Target, a rhodanese-related sulfurtransferase from Candidatus Nanohaloarchaeota (possibly one domain of the protein): MDTITTEELQQLKDSGKPFRLVDVLSIDHFQEEHIQGAVNLPLSDIASEAMDRFDMNDEIIVYCKDKECSASPKAAAKLESIGFQNVKDYEEGLKGWKNAGKPTES

Starting design, a minibinder of 92 residues: NMIEEFFRKIYEIFAEVVEKNGYKKNPEIDEEYLDEAKDEVRKIGKEFGLNYFVDDDIERDGKEYYLMVVGFVNDDNGRPIAKRIFHIRIEK

Here is the predicted structure of the unmutated complex.
Amino acid sequence: MDTITTEELQQLKDSGKPFRLVDVLSIDHFQEEHIQGAVNLPLSDIASEAMDRFDMNDEIIVYCKDKECSASPKAAAKLESIGFQNVKDYEEGLKGWKNAGKPTES
Amino acid sequence: NMIEEFFRKIYEIFAEVVEKNGYKKNPEIDEEYLDEAKDEVRKIGKEFGLNYFVDDDIERDGKEYYLMVVGFVNDDNGRPIAKRIFHIRIEK
């Protein structure tokens, strides 16, 4: 399981290279607040929907609430089992992003 | 063909989970039954010589609840070559 740090995620966003930032919590949590530029795909919907939403070679970064949230490592594992080639877990999640003073949206 | 037979067996295994679980006050499936089902799928996947992935969830449509089961069969490079989604109604 590959991971990405807050600064690496910021560097990726700054680079202009395409990637998918995926909030794996419920639509309600996502609508309340999510990392700028994220899309929502709840953990329970990954197996049924991910192939329709993303290409197997997309760079995909998954995250959830914070370091203690297990949804994002589980989401990364599911994506890898389905066949996605470039998956990373942003373990610090929304809380870590906000604590670093970085932008969110709703 | 072999992949369709594999998916038919997956359906049968998870349909039995719903039957054994029965209806509960809240629409829940005992994880023990789901774990047993996944173990059985693993044995059948090995028997068929298939690379596969299976996942499940509870879905609601109005007042009705379903066990959703998603199955993938992958090639030797880990790429999906077949996908099936089953919805098995949880009866009251």

The site lay mainly along two helical stretches of the target, one bearing S44, D45, A47, S48, M51 and D52, the other K78, S81 and I82, with the loop residues M56, G83 and Q85 alongside. It offered a mixture of hydrophobic side chains, small residues and charged groups. Every structure and every change in binding described here came from a computational prediction, and none from an experiment.

The binder faced this surface with three strands and a loop. On the first strand, F53 lay against the target's K78, S81 and I82, while D55 touched A47 and formed a salt bridge with K78. On the second, M68 met the target's S48, V70 covered A47 and S48, F72 reached A47, M51 and I82, and N74 hydrogen-bonded to the backbone of S81. The binder's loop residue P80 rested against M51 and M56. On the third strand, I85 touched the target's S48 and K83 hydrogen-bonded to its backbone. This design served as the current lead at the outset.

## Design 1: E19K/N77K/K83M

With E19K/N77K/K83M, the binder was predicted to bind far worse than the starting design. Neither E19, in its first helix, nor N77, in a loop, had been in steady contact with the target, whereas K83 had donated a hydrogen bond to the backbone of the target's S48. The variant could not be placed on the target reliably, so its new contacts were unknown. The loss of that bond was a natural suspect, but the two new lysines also altered the surface charge, and this design alone could not separate the effects.

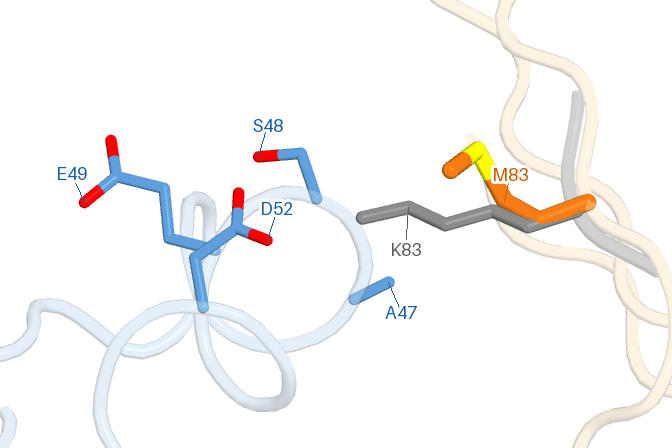
K83M in the variant laid onto the earlier design's pose, with the old side chain gray, the new one orange, and the target's A47, S48, E49 and D52 blue. Dashes in these pictures mark polar contacts in a single prediction; the text counts only contacts that most of the models share.

## Design 2: D55N/M68F/P80R

The combination D55N/M68F/P80R was also predicted to bind far worse, and its position on the target was uncertain. All three replacements fell at the interface. Asparagine at binder position 55 lacked the charge needed for a salt bridge with the target's K78. Phenylalanine at 68 put a rigid ring where a flexible methionine had met S48, and arginine at 80 brought a charge to where proline had touched the hydrophobic M51 and M56. Any of these could have contributed.

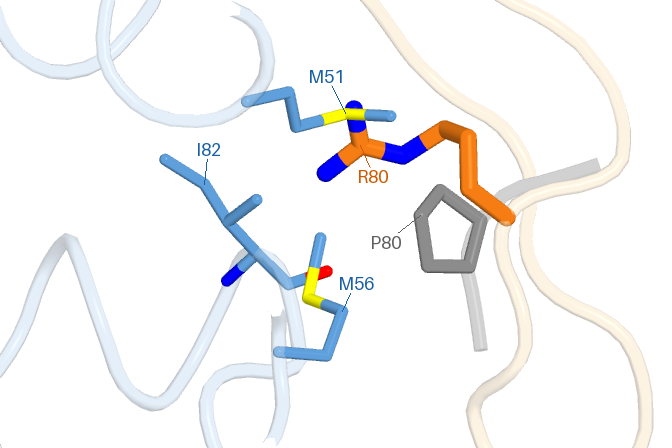
P80R beside the target's M51, M56 and I82, with the variant superimposed on the earlier design's pose.

## Design 3: K83M

Made alone, K83M gave a design predicted to bind far worse than the current lead, with no dependable binding arrangement. Methionine resembles the hydrocarbon stem of lysine but has no terminal ammonium group to donate a hydrogen bond to the target's S48 backbone. This suggested that the tip of the side chain mattered. It also showed that K83M was enough to produce a drop like that of design 1, while leaving the effects of E19K and N77K unresolved.

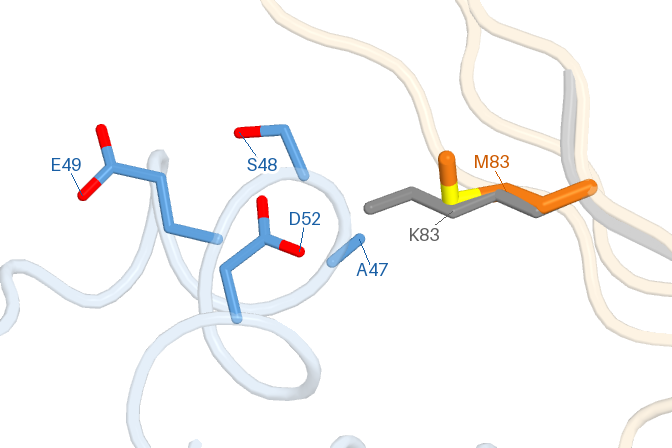
The single replacement K83M near the target's A47, S48, E49 and D52, overlaid on the earlier design's pose.

## Design 4: G71A

G71A added just a methyl group, yet the design was predicted to bind far worse. The binder's G71 had no lasting contact with the target, and the variant yielded no trustworthy complex, so contacts did not explain the result. Neighbouring side chains in a strand generally point to opposite faces, and G71 lay between the interface residues V70 and F72. The methyl group may therefore have crowded the binder's own interior or changed the shape of the strand.

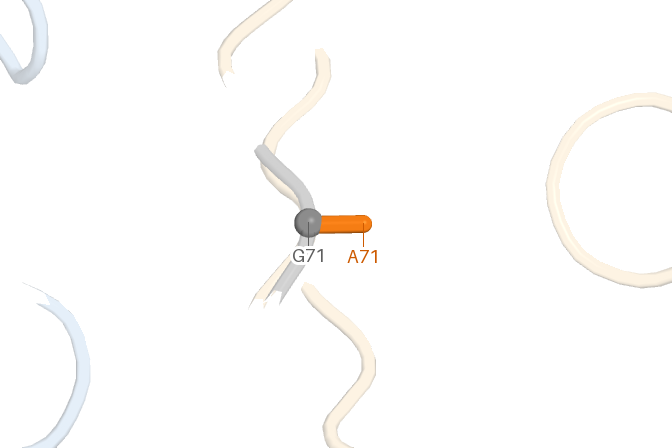
G71A in the variant laid onto the earlier design's pose, with no target residue near enough to be drawn.

## Design 5: M68R

The design carrying M68R was predicted to bind far better and became the current lead. Methionine at this second-strand position had touched only the target's S48. Arginine kept that contact and added a salt bridge with D45 and a hydrogen bond to the backbone of S44.

The gain probably came from the way arginine matched this part of the site. Its hydrocarbon stem could lie against the target much as methionine had, while its positively charged guanidinium group could serve both an acidic side chain and a backbone carbonyl. The designs that followed were built with R68 in place.

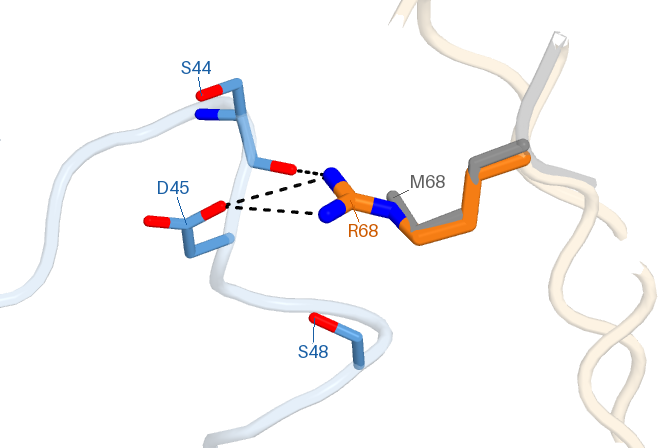
M68R with the target's S44, D45 and S48.

## Design 6: K83S

Against the new lead, K83S was predicted to bind far worse, and no well-defined complex emerged. Serine can donate a hydrogen bond, but it is uncharged and much shorter than lysine. From the binder's third strand its hydroxyl probably could not reach the backbone of the target's S48. Polarity alone appeared insufficient at this position, even with R68 present.

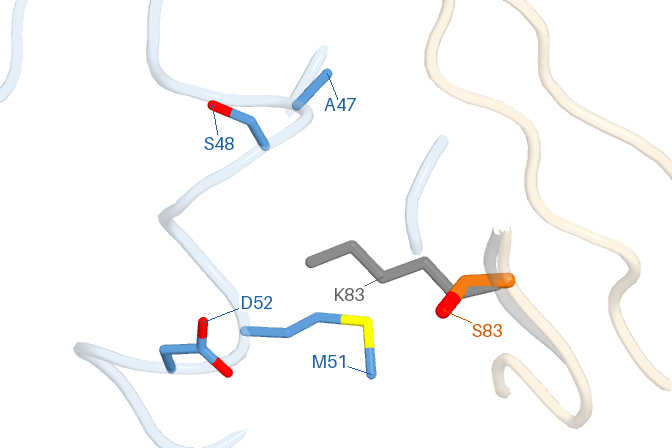
K83S near the target's A47, S48, M51 and D52, shown on the earlier design's pose.

## Design 7: D55L

Replacement D55L left the binder predicted to bind far worse. In the current lead, its D55 lay against the target's A47 and K78 and formed a salt bridge with the latter. Leucine is branched like aspartate and might have supplied nonpolar contact, but it cannot pair with a charge, and the variant's placement was unreliable. The likely inference was that the target's lysine needed an acidic partner here.

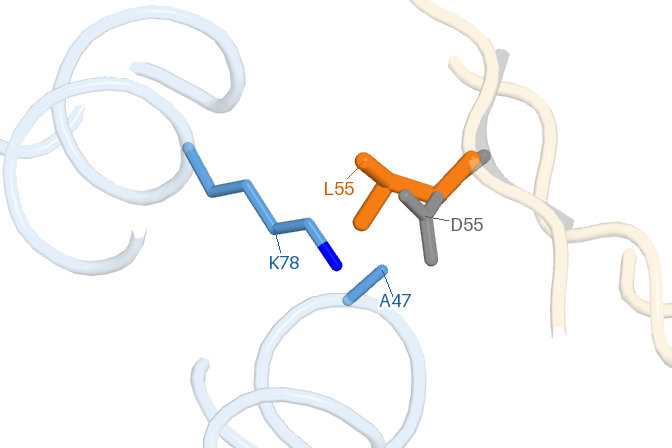
D55L next to the target's A47 and K78, with the variant fitted onto the earlier design's pose.

## Design 8: D55F/V70S/F72Y

Together, D55F/V70S/F72Y produced a binder predicted to bind far worse, without a credible position on the target. Phenylalanine at 55 removed the charge that had paired with the target's K78. Serine at 70 was smaller and more polar than the valine that had covered A47 and S48, and tyrosine at 72 added a hydroxyl to the ring that had met A47, M51 and I82. The outcome agreed with the other losses of the binder's D55, but it gave no separate verdict on any of the three replacements.

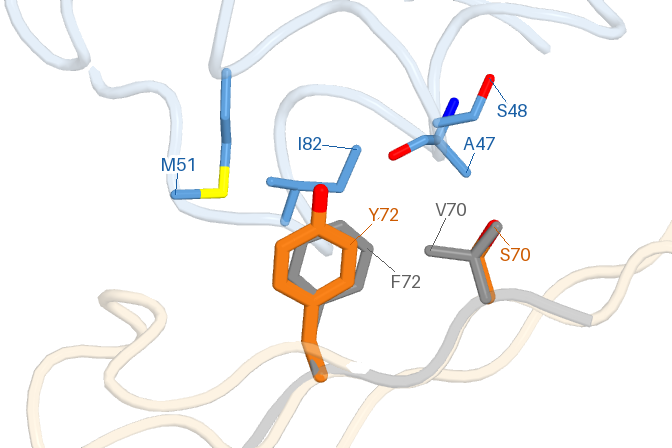
F72Y and V70S facing the target's A47, S48, M51 and I82, superimposed on the earlier design's pose.

## Design 9: K83E

The charge reversal K83E was predicted to bind far worse than the current lead, and the way it met the target remained unsettled. A glutamate carboxylate accepts hydrogen bonds, so it could not replace lysine as a donor to the backbone carbonyl of the target's S48. Repulsion from the target's nearby D52 may have added to the cost, although neutral replacements had fared badly too.

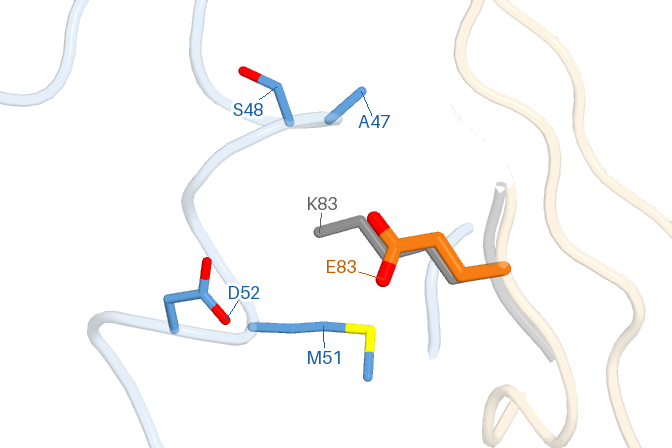
K83E and the target's A47, S48, M51 and D52, with the variant laid onto the earlier design's pose.

## Design 10: K83Y

K83Y likewise gave a design predicted to bind far worse. Tyrosine offered both length and a hydrogen-bond donor, yet no convincing complex showed it taking over the bond to the target's S48. Its hydroxyl is uncharged and fixed on a bulky ring, with less freedom to find a partner. Taken together, methionine, serine, glutamate and tyrosine suggested that binder position 83 needed a long, flexible donor with a positive charge.

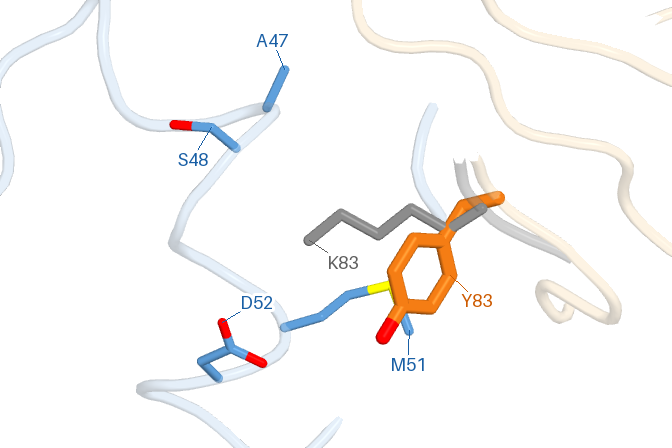
K83Y close to the target's A47, S48, M51 and D52, overlaid on the earlier design's pose.

## Design 11: F72G

With F72G, the binder was predicted to bind far worse and could not be positioned with any certainty. The phenylalanine ring had spanned the target's A47, M51 and I82, linking both helical stretches of the site. Glycine left no side chain to cover this hydrophobic patch. It is also a poor strand former, so the binder's own structure may have suffered as well.

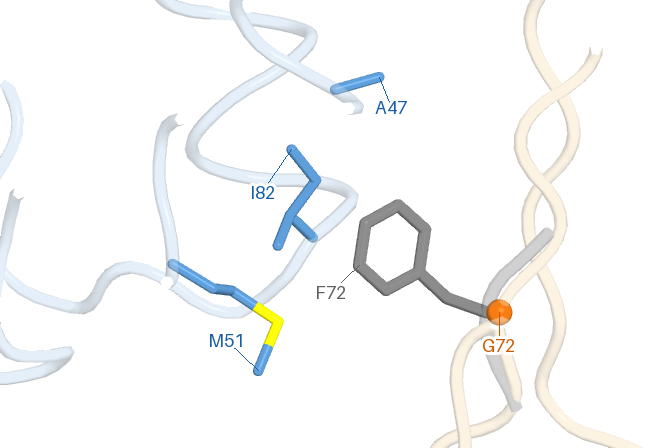
F72G opposite the target's A47, M51 and I82, shown on the earlier design's pose.

## Design 12: F72I

F72I was predicted to bind about as well as the current lead and was not carried forward. Isoleucine kept the contact with the target's I82 but lost those with A47 and M51, and the hydrogen bond from the binder's N74 to the S81 backbone also disappeared. That these losses cost so little suggested that an aromatic ring was not essential. A substantial hydrophobic side chain, well suited to a strand and able to reach the target's I82, seemed to suffice.

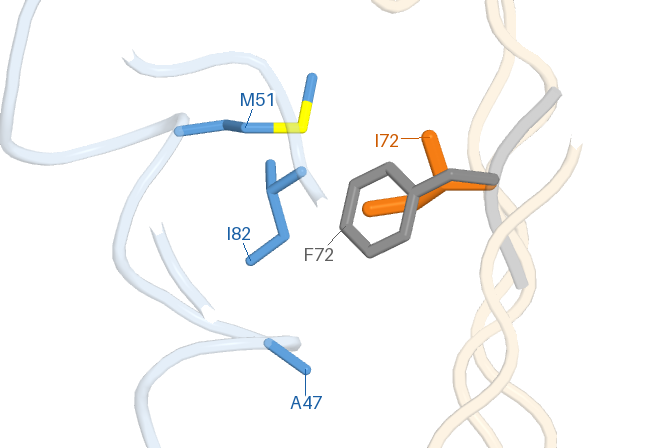
F72I with the target's A47, M51 and I82.

## Design 13: F72R

Introducing F72R gave a binder predicted to bind far worse, with its location on the target in doubt. Arginine had ample size, but it brought a strongly hydrated charge to where phenylalanine had met the nonpolar A47, M51 and I82 of the target. The contrast with M68R was instructive: there, arginine had found an aspartate and a backbone carbonyl, whereas here it probably had no partner to repay the cost of burial.

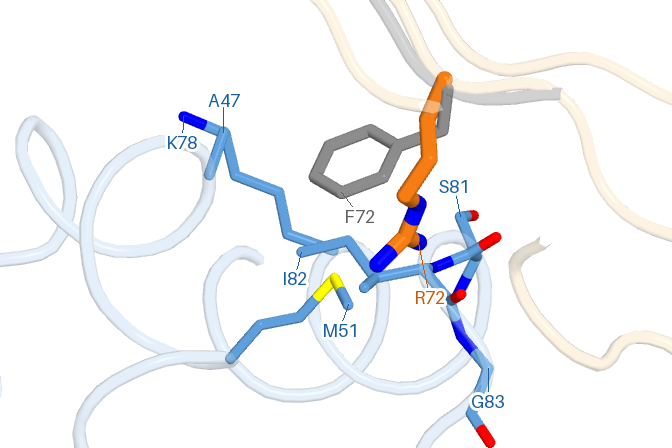
F72R among the target's A47, M51, K78, S81, I82 and G83, with the variant fitted onto the earlier design's pose.

## Design 14: G22A/E28Y/R79L

The design with G22A/E28Y/R79L was predicted to bind better and became the current lead, with all three replacements retained. Each lay in a binder loop. Positions 22 and 28 made no steady target contact before or after. R79 had made none either, but L79 settled against the target's Q85, while the binder's N74 lost its hydrogen bond to the S81 backbone.

Leucine may have extended the nonpolar surface next to the binder's P80. The other two replacements could have acted through the binder's fold, however, so the gain could not be assigned to any one of them.

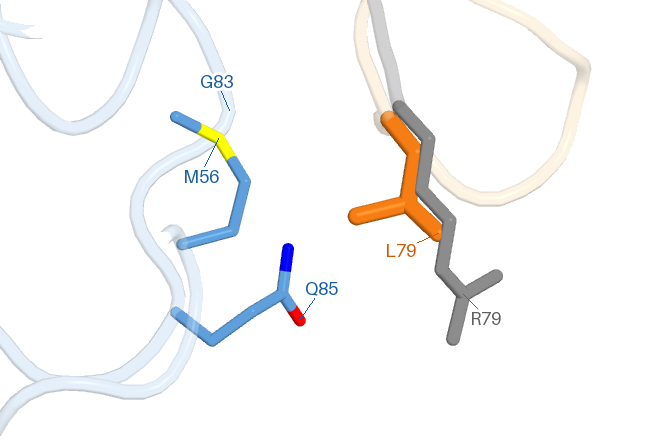
R79L beside the target's M56, G83 and Q85.

## Design 15: D57N

D57N left predicted binding essentially unchanged and was not kept. The binder's D57, on the first strand, had only grazed the target's S44. Asparagine made fuller contact and hydrogen-bonded to the S44 backbone, as its amide donor allowed. Elsewhere, the binder's L79 lost contact with the target's Q85. The two changes may have offset each other; in any case, an added hydrogen bond did not guarantee a better prediction.

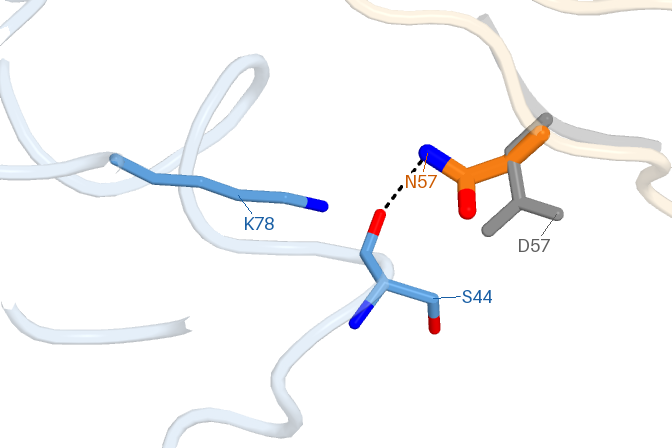
D57N with the target's S44 and K78.

## Design 16: N74K

With N74K the binder was predicted to bind better, and this design became the current lead. In the preceding lead, N74 on the second strand had hydrogen-bonded to the backbone of the target's I82. Lysine bonded to the backbone of S81 instead. These target residues lie at the end of a helix, where exposed carbonyls often favor a positive group. A charged, flexible donor may thus have suited the spot better than a neutral amide.

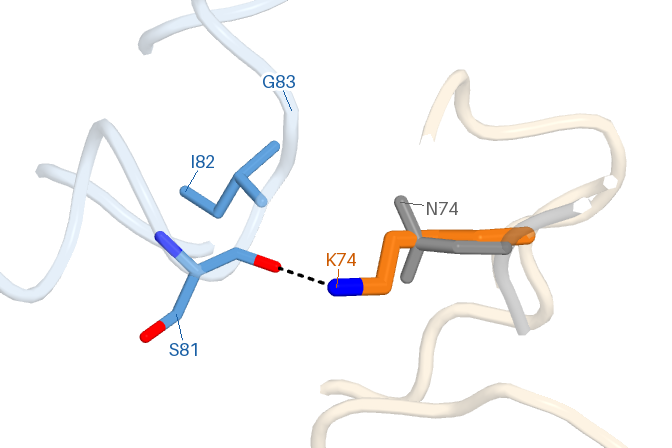
N74K near the target's S81, I82 and G83.

## What the target favored

The best design overall combined G22A/E28Y/M68R/N74K/R79L and was predicted to bind far better than the start, with a confidently modelled interface.

Its sequence was: NMIEEFFRKIYEIFAEVVEKNAYKKNPYIDEEYLDEAKDEVRKIGKEFGLNYFVDDDIERDGKEYYLRVVGFVKDDNGLPIAKRIFHIRIEK

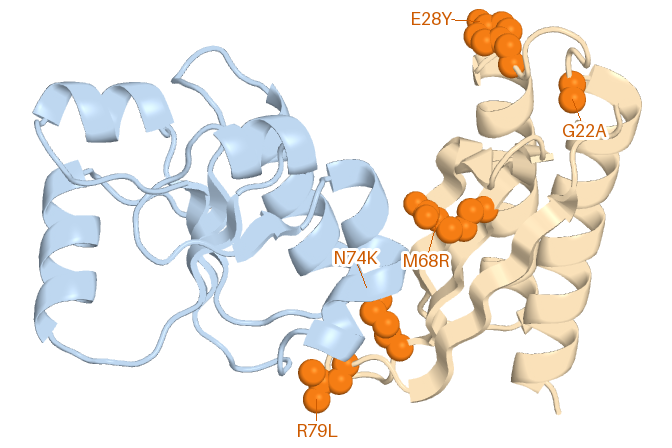
The whole final complex, with the target pale blue, the binder pale orange, and the side chains that differ from the start shown as orange spheres.

The predictions favored a hydrophobic centre bordered by well-placed charges. Binder position 72 needed a sizeable nonpolar side chain facing the target's I82, with phenylalanine and isoleucine performing similarly. Around it, the binder's F53 covered K78, S81 and I82, V70 and I85 lay over the A47 and S48 region, and P80 and L79 met M51, M56 and Q85 between them. The individual contributions of these surrounding residues were not isolated.

At the border, the predictions favored arginine at binder position 68 for the target's D45 and S44 backbone, aspartate at 55 for its K78, and lysines at 83 and 74 for the backbones of S48 and S81. They argued against removing the charge at 55, exchanging the lysine at 83 for a neutral or acidic residue, placing glycine or arginine at 72, and enlarging the binder's G71, even though that residue made no steady contact with the target.